User: The target is a flavoprotein from Actinomycetes.

Target sequence: MDRIRILQLVICGAHQANEVLKIISVAQNEGWSVQVAATHSALAFVDTRQVEELVGQPIRTEQRTPQDPRPPRADALIVAPATFNTVNKIAQGIADNYATSIAAEAVGLRIPVIIAPSLNAALAAREPFLRSISSLKREGVRIVTSSHPSATGTEPGEEFPWSLVMQELRSLSG

Starting binder sequence: NDDDSEEERLRKWLVYKAKFLYRRWMESKEELENFKASAAGGGDEEELKKLERQYAQAKRRFKKAYAAAQQ

Predicted complex (target, then binder):
């Protein structure tokens, strides 16, 4: 039996999170065992019951209690859609909720991390965000954006690059 | 817990998933039975079909997770 590959998906509060069931299914069909963490705001965009049944565990928004089972270490971590707030927190090492904690840890552990930002042009142009993207890239984080090489994220109303996210994930497989 | 090998952590995690999905299957069964009881003598056929599909899917997902935990 081939080694089970663990994907940690982190979803943030952006409209594009509404595609997450499809993305989880695609990852599972490609041999990933998926676990899901979400920022609190992301829960408004997903059918939590269906996601939890698909992955076989609760969506995690809160830190685990000592009685909760410890999940296996992820082989890859995806933050998608990633908000301005979450990208900046991860880049600065702010780990003030479960989603940012596990993402920050994954970067420090050199686990492959893919981040796909979703934000408007005004936020994408902010200097703190540009520094965050540069900093994360220097730490080996893979940033997936729309079709433009200079883009730092996907705007509302644009097609979110889920296919490119999945392509990047596939590139990790030997 | 911290002394578990990575292999033992994965096995415990697979068992956890199977237990979670078992509970969801039983919840879907209860939802279906409650709907049937409240709809005695006629009910929303679309809601009944939805609940039956949810039950079948939850059962299938549990059985798959159970098989995985047995390996």
């Amino acid at each position: 039996m081939d080694r089970i590959r663990i994907l940690q998906l982190v979803i943030c509060g952006a409209h594009q999170a509404n595609e997450v069931l499809k993305i989880i299914s695609v990852a599972q069909n490609e041999g990933w065992s998926v676990q899901v963490a979400a920022t609190h705001s992301a829960l408004a965009f997903v059918d939590t019951r269906q996601v939890e049944e698909l992955v076989g565990q609760p969506i995690r928004t809160e830190q685990r209690t000592p009685q909760d089972p410890r999940p296996p270490r992820a082989d890859a971590l995806i933050v998608a859609p990633a908000t301005f707030n979450t990208v900046n927190k991860i880049a600065q090492g702010i780990a003030d909720n479960y989603a940012t904690s596990i993402a920050a840890e994954a970067v420090g552990l050199r686990i492959p991390v893919i981040i796909a930002p979703s934000l408007n042009a005004a936020l994408a142009a902010r200097e703190p965000f540009l520094r965050s993207i540069s900093s994360l890239k220097r730490e080996g984080v893979r940033i997936v954006t729309s079709s433009h090489p200079s883009a730092t994220g996907t705007e509302p109303g644009e097609e979110f690059p889920w296919s490119l996210v999945m392509q990047e994930l596939r590139s990790l497989s030997g | 817990n911290d002394d578990d090998s990575e292999e033992e952590r994965l096995r415990k995690w697979l068992v956890y998933k199977a237990k979670f999905l078992y509970r969801r299957w039983m919840e879907s069964k209860e939802e279906l039975e409650n709907f049937k009881a409240s709809a005695a003598g006629g009910g929303d056929e679309e809601e009944l079909k939805k609940l039956e599909r949810q039950y079948a899917q939850a059962k299938r997902r549990f059985k798959k997770a159970y098989a995985a935990a047995q390996q």

Advisor: All structures and binding effects discussed here are computed predictions, not measurements.

User: In the first round, how does the binder's K17→F variant stack up against the starting design on binding?

Advisor: Far behind it, by prediction. K17, on the binder's first helix, hydrogen-bonds to the backbone of target V55 and rests against target G56. With phenylalanine, the binder cannot be placed reliably. The ring is bulky and donates no hydrogen bond, which probably makes it a poor partner for this stretch of backbone. The starting design remains the running best.

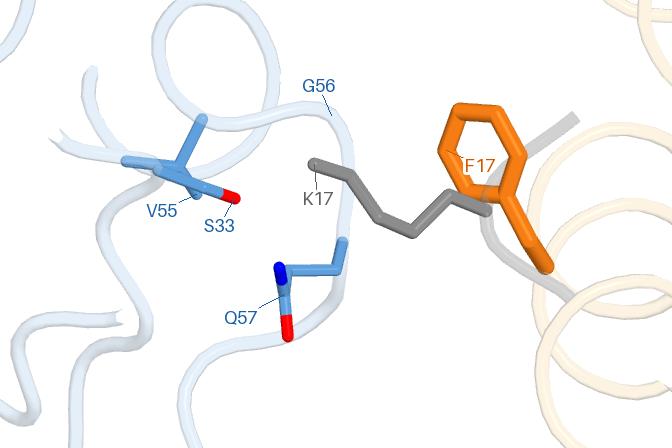
Binder mutation K17→F, with the old side chain in gray, the new one in orange, and target S33, V55, G56 and Q57 in blue. Each close-up shows one of several predicted models, with close polar atoms joined by dashes; the text follows the consensus of the predictions, so the two can differ.

User: True or false: with R9→K, the binder no longer binds as well as the running best.

Advisor: False; it is predicted to bind about as well. Binder R9, on the first helix, leans on target R70, close to the like charges of target R70 and R73. Lysine only grazes target R70 and P71, while binder E6 gains a hydrogen bond to the backbone of target R73. Keeping the positive charge may be why little changes. R9 stays.

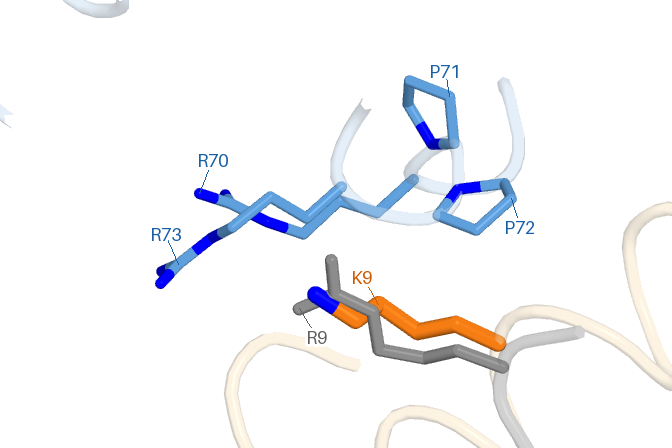
R9→K beside target R70, P71, P72 and R73.

User: Should F20→M + Q54→M be considered a downgrade?

Advisor: Yes, a large predicted downgrade, with no dependable bound arrangement. Binder F20 lies across target E52, G56, Q57 and P58, whereas binder Q54, on the second helix, only brushes target R49. Losing the broad, flat ring is a plausible cause, though the two mutations are not separated.

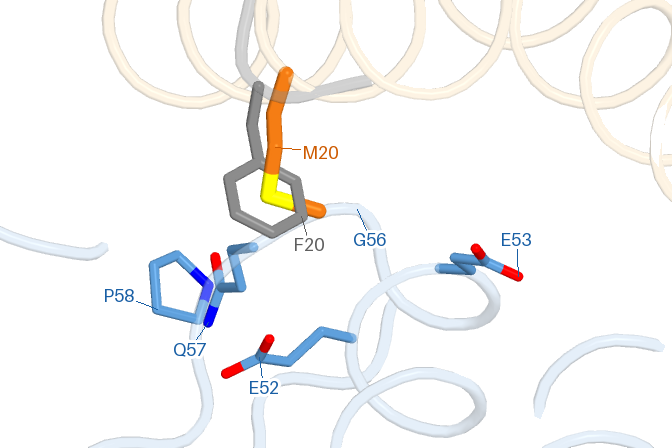
F20→M with target E52, G56, Q57 and P58.

User: Does D2→K + W13→V reduce binding?

Advisor: Yes, predicted binding falls. Binder D2, in the opening loop, forms a salt bridge with target R70, while lysine finds no lasting partner. Binder W13 touches target I6, S33, Q57 and P72 and hydrogen-bonds to that glutamine; the much smaller valine reaches only the proline. Binder K17 also loses its hydrogen bond. Either mutation could contribute.

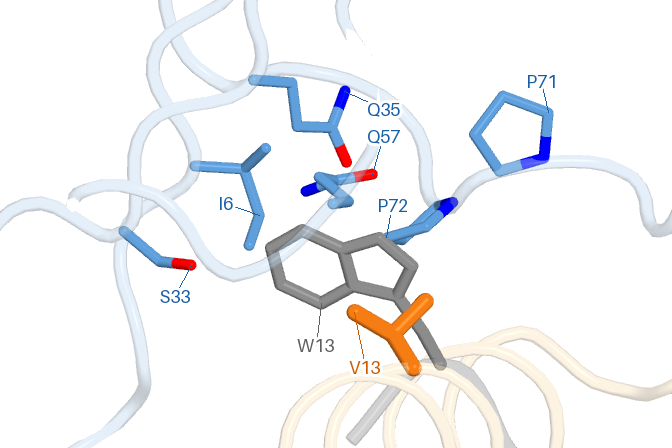
W13→V with target I6, S33, Q57 and P72.

User: True or false: F20→L + R61→H would outperform the running best.

Advisor: False, it is expected to underperform badly. Binder R61, on the second helix, sits against target E53 and L54, pairing its charge with the glutamate. With both it and binder F20 replaced, no convincing complex emerges. This again hints that the phenylalanine ring matters, but the histidine may share the blame.

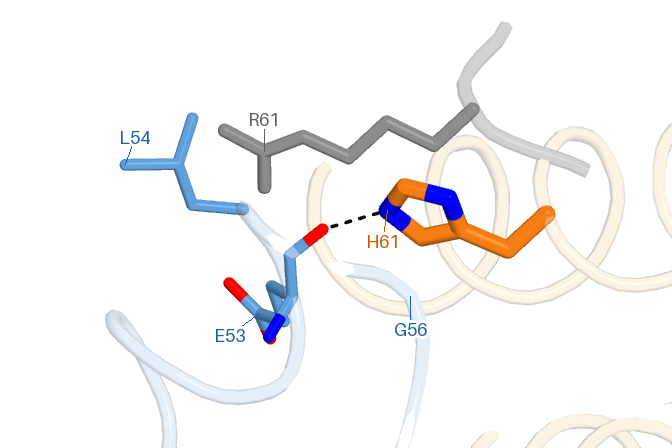
R61→H near target E53, L54 and G56.

User: Could R9→K + R24→L give the binder a tighter hold?

Advisor: No, the modelled hold is looser. Binder K9 stays against target R70, much as arginine does. Binder R24, on the first helix, makes salt bridges with target E52 and E53; leucine touches the latter but cannot pair with either charge. Since R9→K alone is neutral, the lost bridges are the likelier cause.

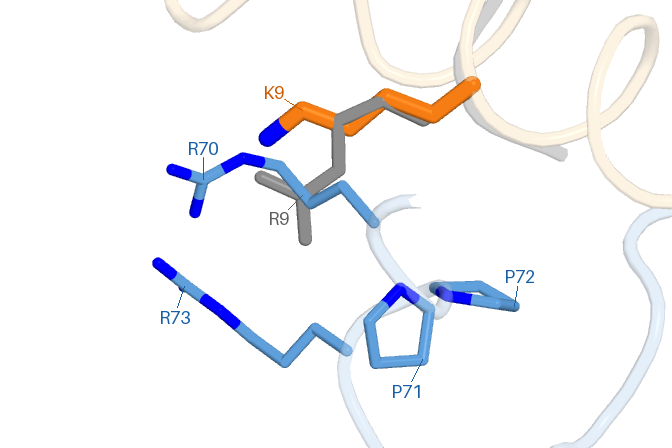
R9→K alongside target R70 through R73.

User: How does L10→F stack up against the running best?

Advisor: Roughly level in the predictions. Binder L10 makes a hydrophobic contact with target I4. Phenylalanine keeps it and also reaches target P72, without evident benefit. The starting design is still the running best.

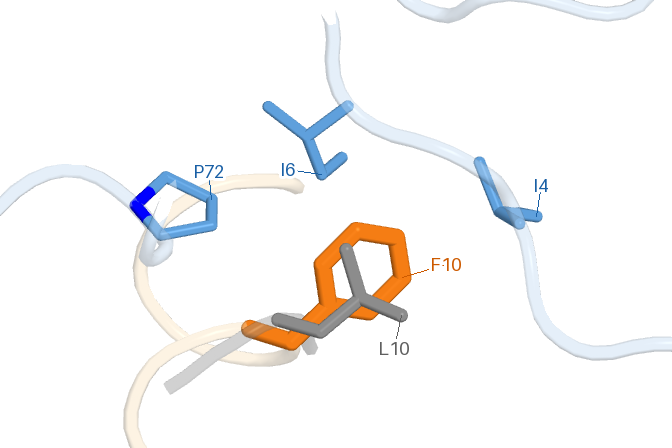
L10→F with target I4, I6 and P72.

User: True or false: with E45→P + R61→Y, the binder no longer binds as well.

Advisor: False; it is now predicted to bind better. Binder Y61 keeps arginine's packing against target E53 and L54 but gives up the salt bridge. Binder R24 also loses its bridge to target E53, along with its proximity to the like charge of target R49. Binder position 45, on the second helix, has no stable target contact before or after. An aromatic face may suit this patch, or proline may influence the helix; neither is isolated. Both mutations enter the running best.

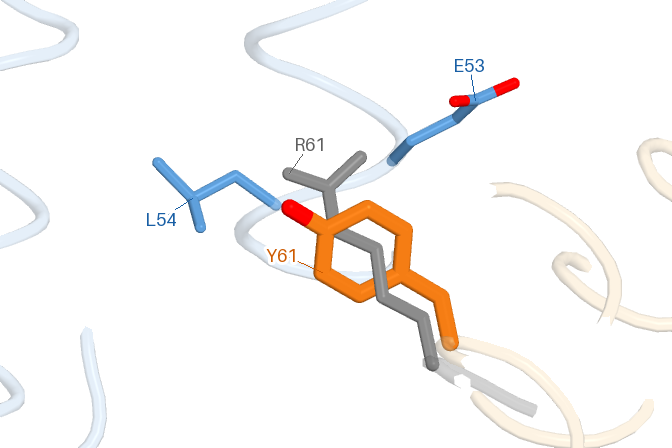
R61→Y beside target E53 and L54.

User: Is Y22→F a downgrade from that new running best?

Advisor: No, essentially a lateral move in predicted binding. Neither ring at this first-helix position engages the target steadily, so the hydroxyl probably matters little to the interface. Y22 stays.

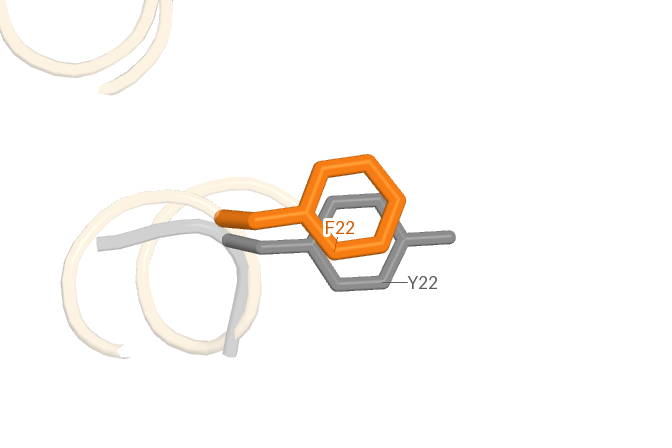
Y22→F, with no target residue close enough to draw.

User: Does N34→A reduce binding?

Advisor: No, computed binding holds. Binder position 34, further along the first helix, makes no lasting target contact with either side chain, so there seems little to lose or gain. The mutation is not carried forward.

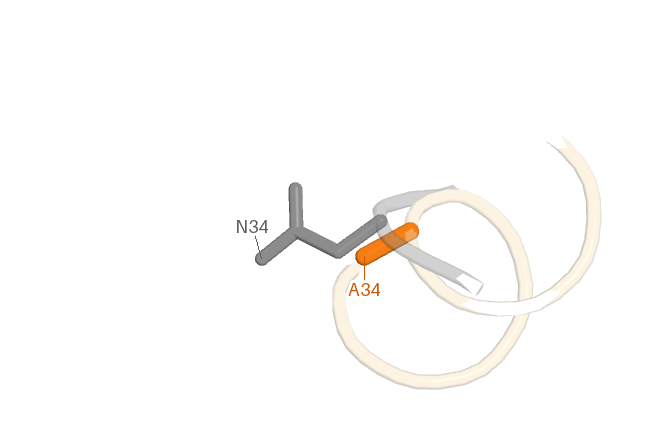
N34→A, with no target residue within drawing range.

User: True or false: K17→T + Q54→E would outperform the running best.

Advisor: False, it is predicted to fall far short. Binder T17 still touches target G56 but loses the hydrogen bond to target V55, perhaps because threonine is too short. Binder position 54 only skims target R49 either way. Suspicion falls on the lost lysine, although the glutamate could contribute.

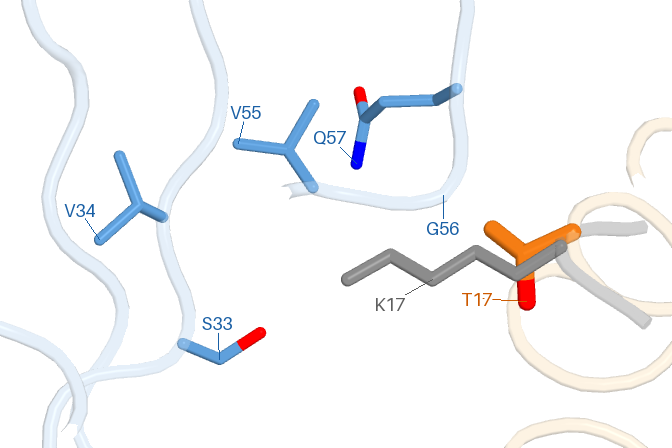
K17→T with target V55, G56 and Q57.

User: Could A58→V tighten the hold on the target?

Advisor: Yes, a tighter hold is predicted. Binder A58, on the second helix, scarcely reaches target E53, while valine packs against it. Binder R24 also regains its packing and salt bridge with that glutamate. The added bulk plausibly fills a gap and steadies the charge pair. V58 joins P45 and Y61 in the running best.

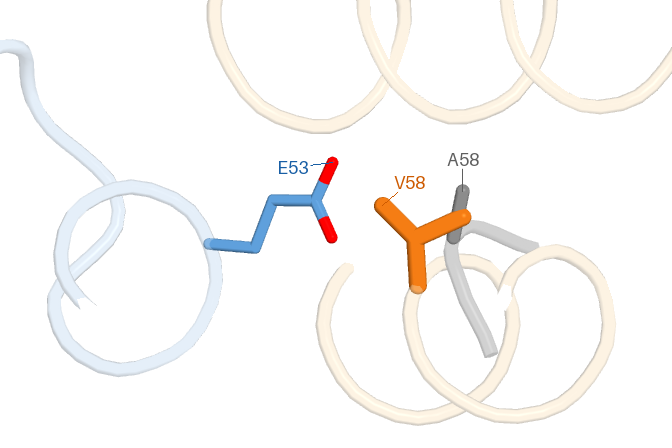
A58→V next to target E53.

User: How does D2→W + R9→W compare with the running best?

Advisor: About level, as modelled. Binder position 2 trades its salt bridge with target R70 for packing against target R73. Binder W9 removes a like-charge pairing, lies against target P69 and R70, and hydrogen-bonds to the latter's backbone. Binder E6 picks up contacts with both arginines, while binder Y16 leaves target P58. Gains and losses may cancel, and neither mutation is kept.

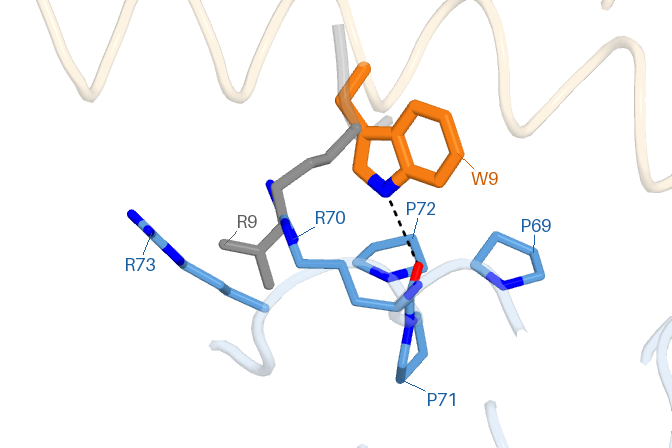
R9→W along target P69 through R73.

User: True or false: with K17→Y, the binder no longer binds as well as the running best.

Advisor: True, it is predicted to bind far less well, and its position on the target becomes uncertain. Tyrosine can donate a hydrogen bond, but its rigid ring presumably cannot reproduce the way lysine lies over target G56 and reaches the backbone of target V55.

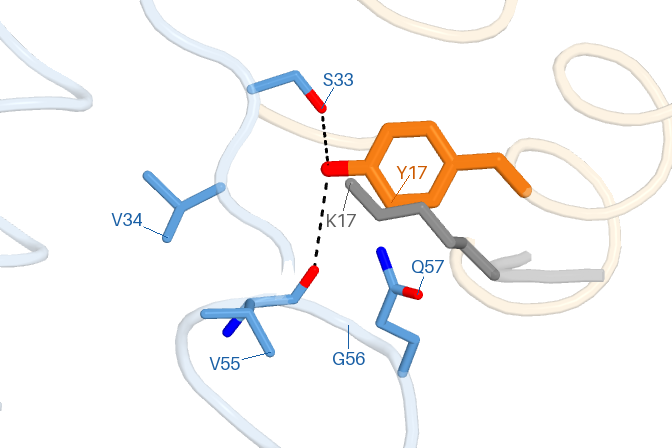
K17→Y near target S33, V55, G56 and Q57.

User: Would K17→M count as a downgrade?

Advisor: Yes, a steep one in the predictions. Methionine touches target Q57 in place of lysine's contacts with target V55 and G56. The binder's second helix gains contacts, but its F20 leaves target G56, and its L21 and R24 stop packing against target E53. Methionine is long and flexible too, so lysine's charged, hydrogen-bonding tip appears to be what counts.

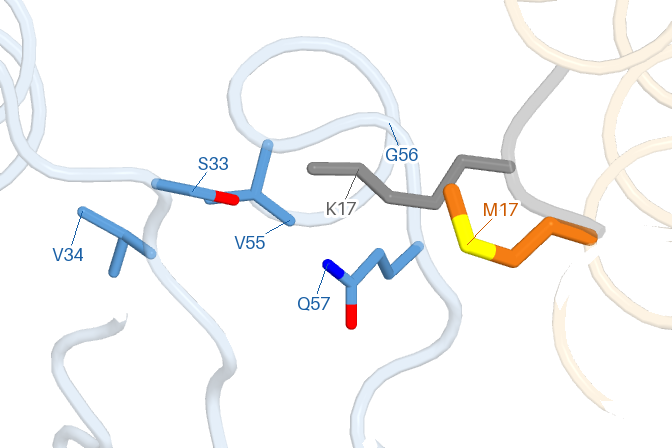
K17→M with target V55, G56 and Q57.

User: Does L14→N reduce binding?

Advisor: Yes, it is expected to. Binder L14 has only a glancing contact with target I4, and asparagine has no steady contact. Binder E6 gains a hydrogen bond to the backbone of target R73, but binder K17 loses its bond to target V55. Leucine may help position that lysine, one helical turn away.

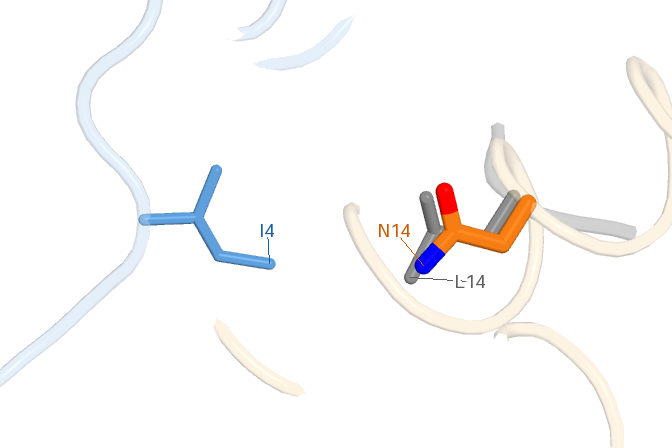
L14→N near target I4.

User: True or false: Y16→K + K17→G would outperform the running best.

Advisor: False, it is computed to do far worse, with no trustworthy placement. Binder Y16 covers target Q57, P58 and P69, and prolines often pair well with aromatic rings. Glycine removes the side chain of binder K17 and may loosen the helix. The effects cannot be separated here.

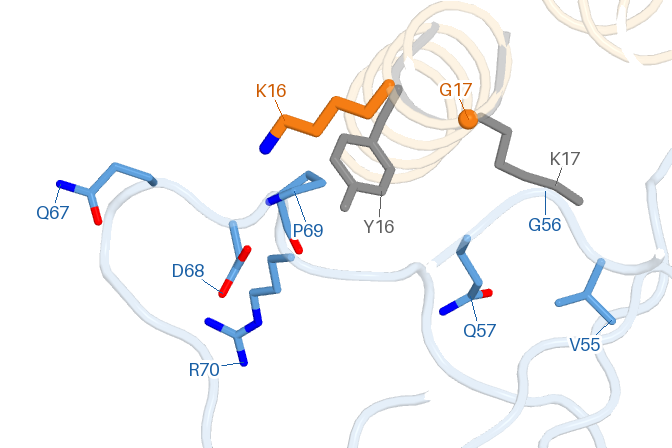
Y16→K + K17→G laid onto the earlier design's pose, with target V55, G56, Q57 and P69.

User: Could W13→Y give a tighter hold?

Advisor: No, the predicted hold is looser. In the running best, binder W13 rests on target P71 and P72. Tyrosine keeps target P72 and adds packing and a hydrogen bond with target Q57, but loses target P71. Tryptophan's broader surface may be worth more than the polar contact, so W13 stays.

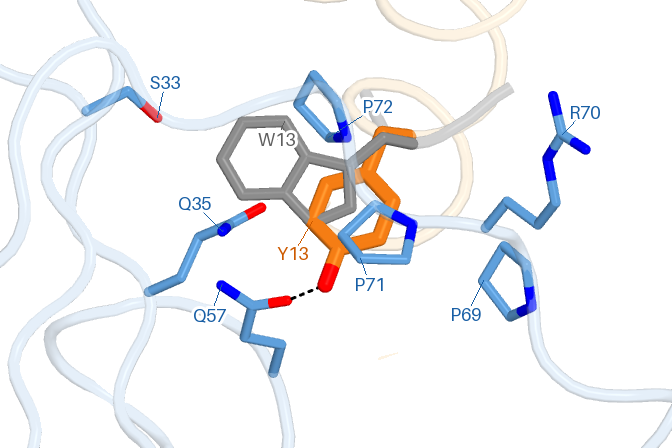
W13→Y with target Q57, P71 and P72.

User: Which design is best overall?

Advisor: The one carrying E45→P + A58→V + R61→Y. It is predicted to bind far better than the start, with a confidently modelled interface.

Final sequence: NDDDSEEERLRKWLVYKAKFLYRRWMESKEELENFKASAAGGGDPEELKKLERQYAQVKRYFKKAYAAAQQ

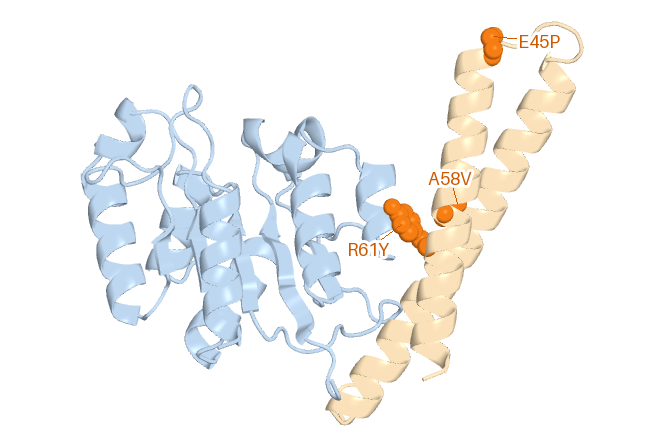
The final complex, with the target pale blue, the binder pale orange, and side chains that differ from the start as orange spheres.

User: What does this target want from a binder?

Advisor: The predictions favor a helix laid across target V55 through P58, with lysine at binder position 17 reaching the backbone of target V55. Around it, they favor tryptophan at binder position 13 against the target's prolines and leucine at 14. The rings of binder Y16 and F20 also look important, though they change only alongside other residues.

At target E52, E53 and L54, the favored arrangement combines charge and packing: arginine at binder position 24, valine at 58 and tyrosine at 61, whose benefit is seen only together with proline at 45. Binder L21 adds packing, and binder E31 pairs with target R49, but neither is tested. Binder positions 9, 10, 22 and 34 appear more tolerant, and extra contacts with the target's P69 to R73 loop bring no clear predicted gain.

The predictions argue most strongly against replacing binder K17, and also against shrinking its aromatic neighbors, making position 14 polar or removing the positive charge at position 24.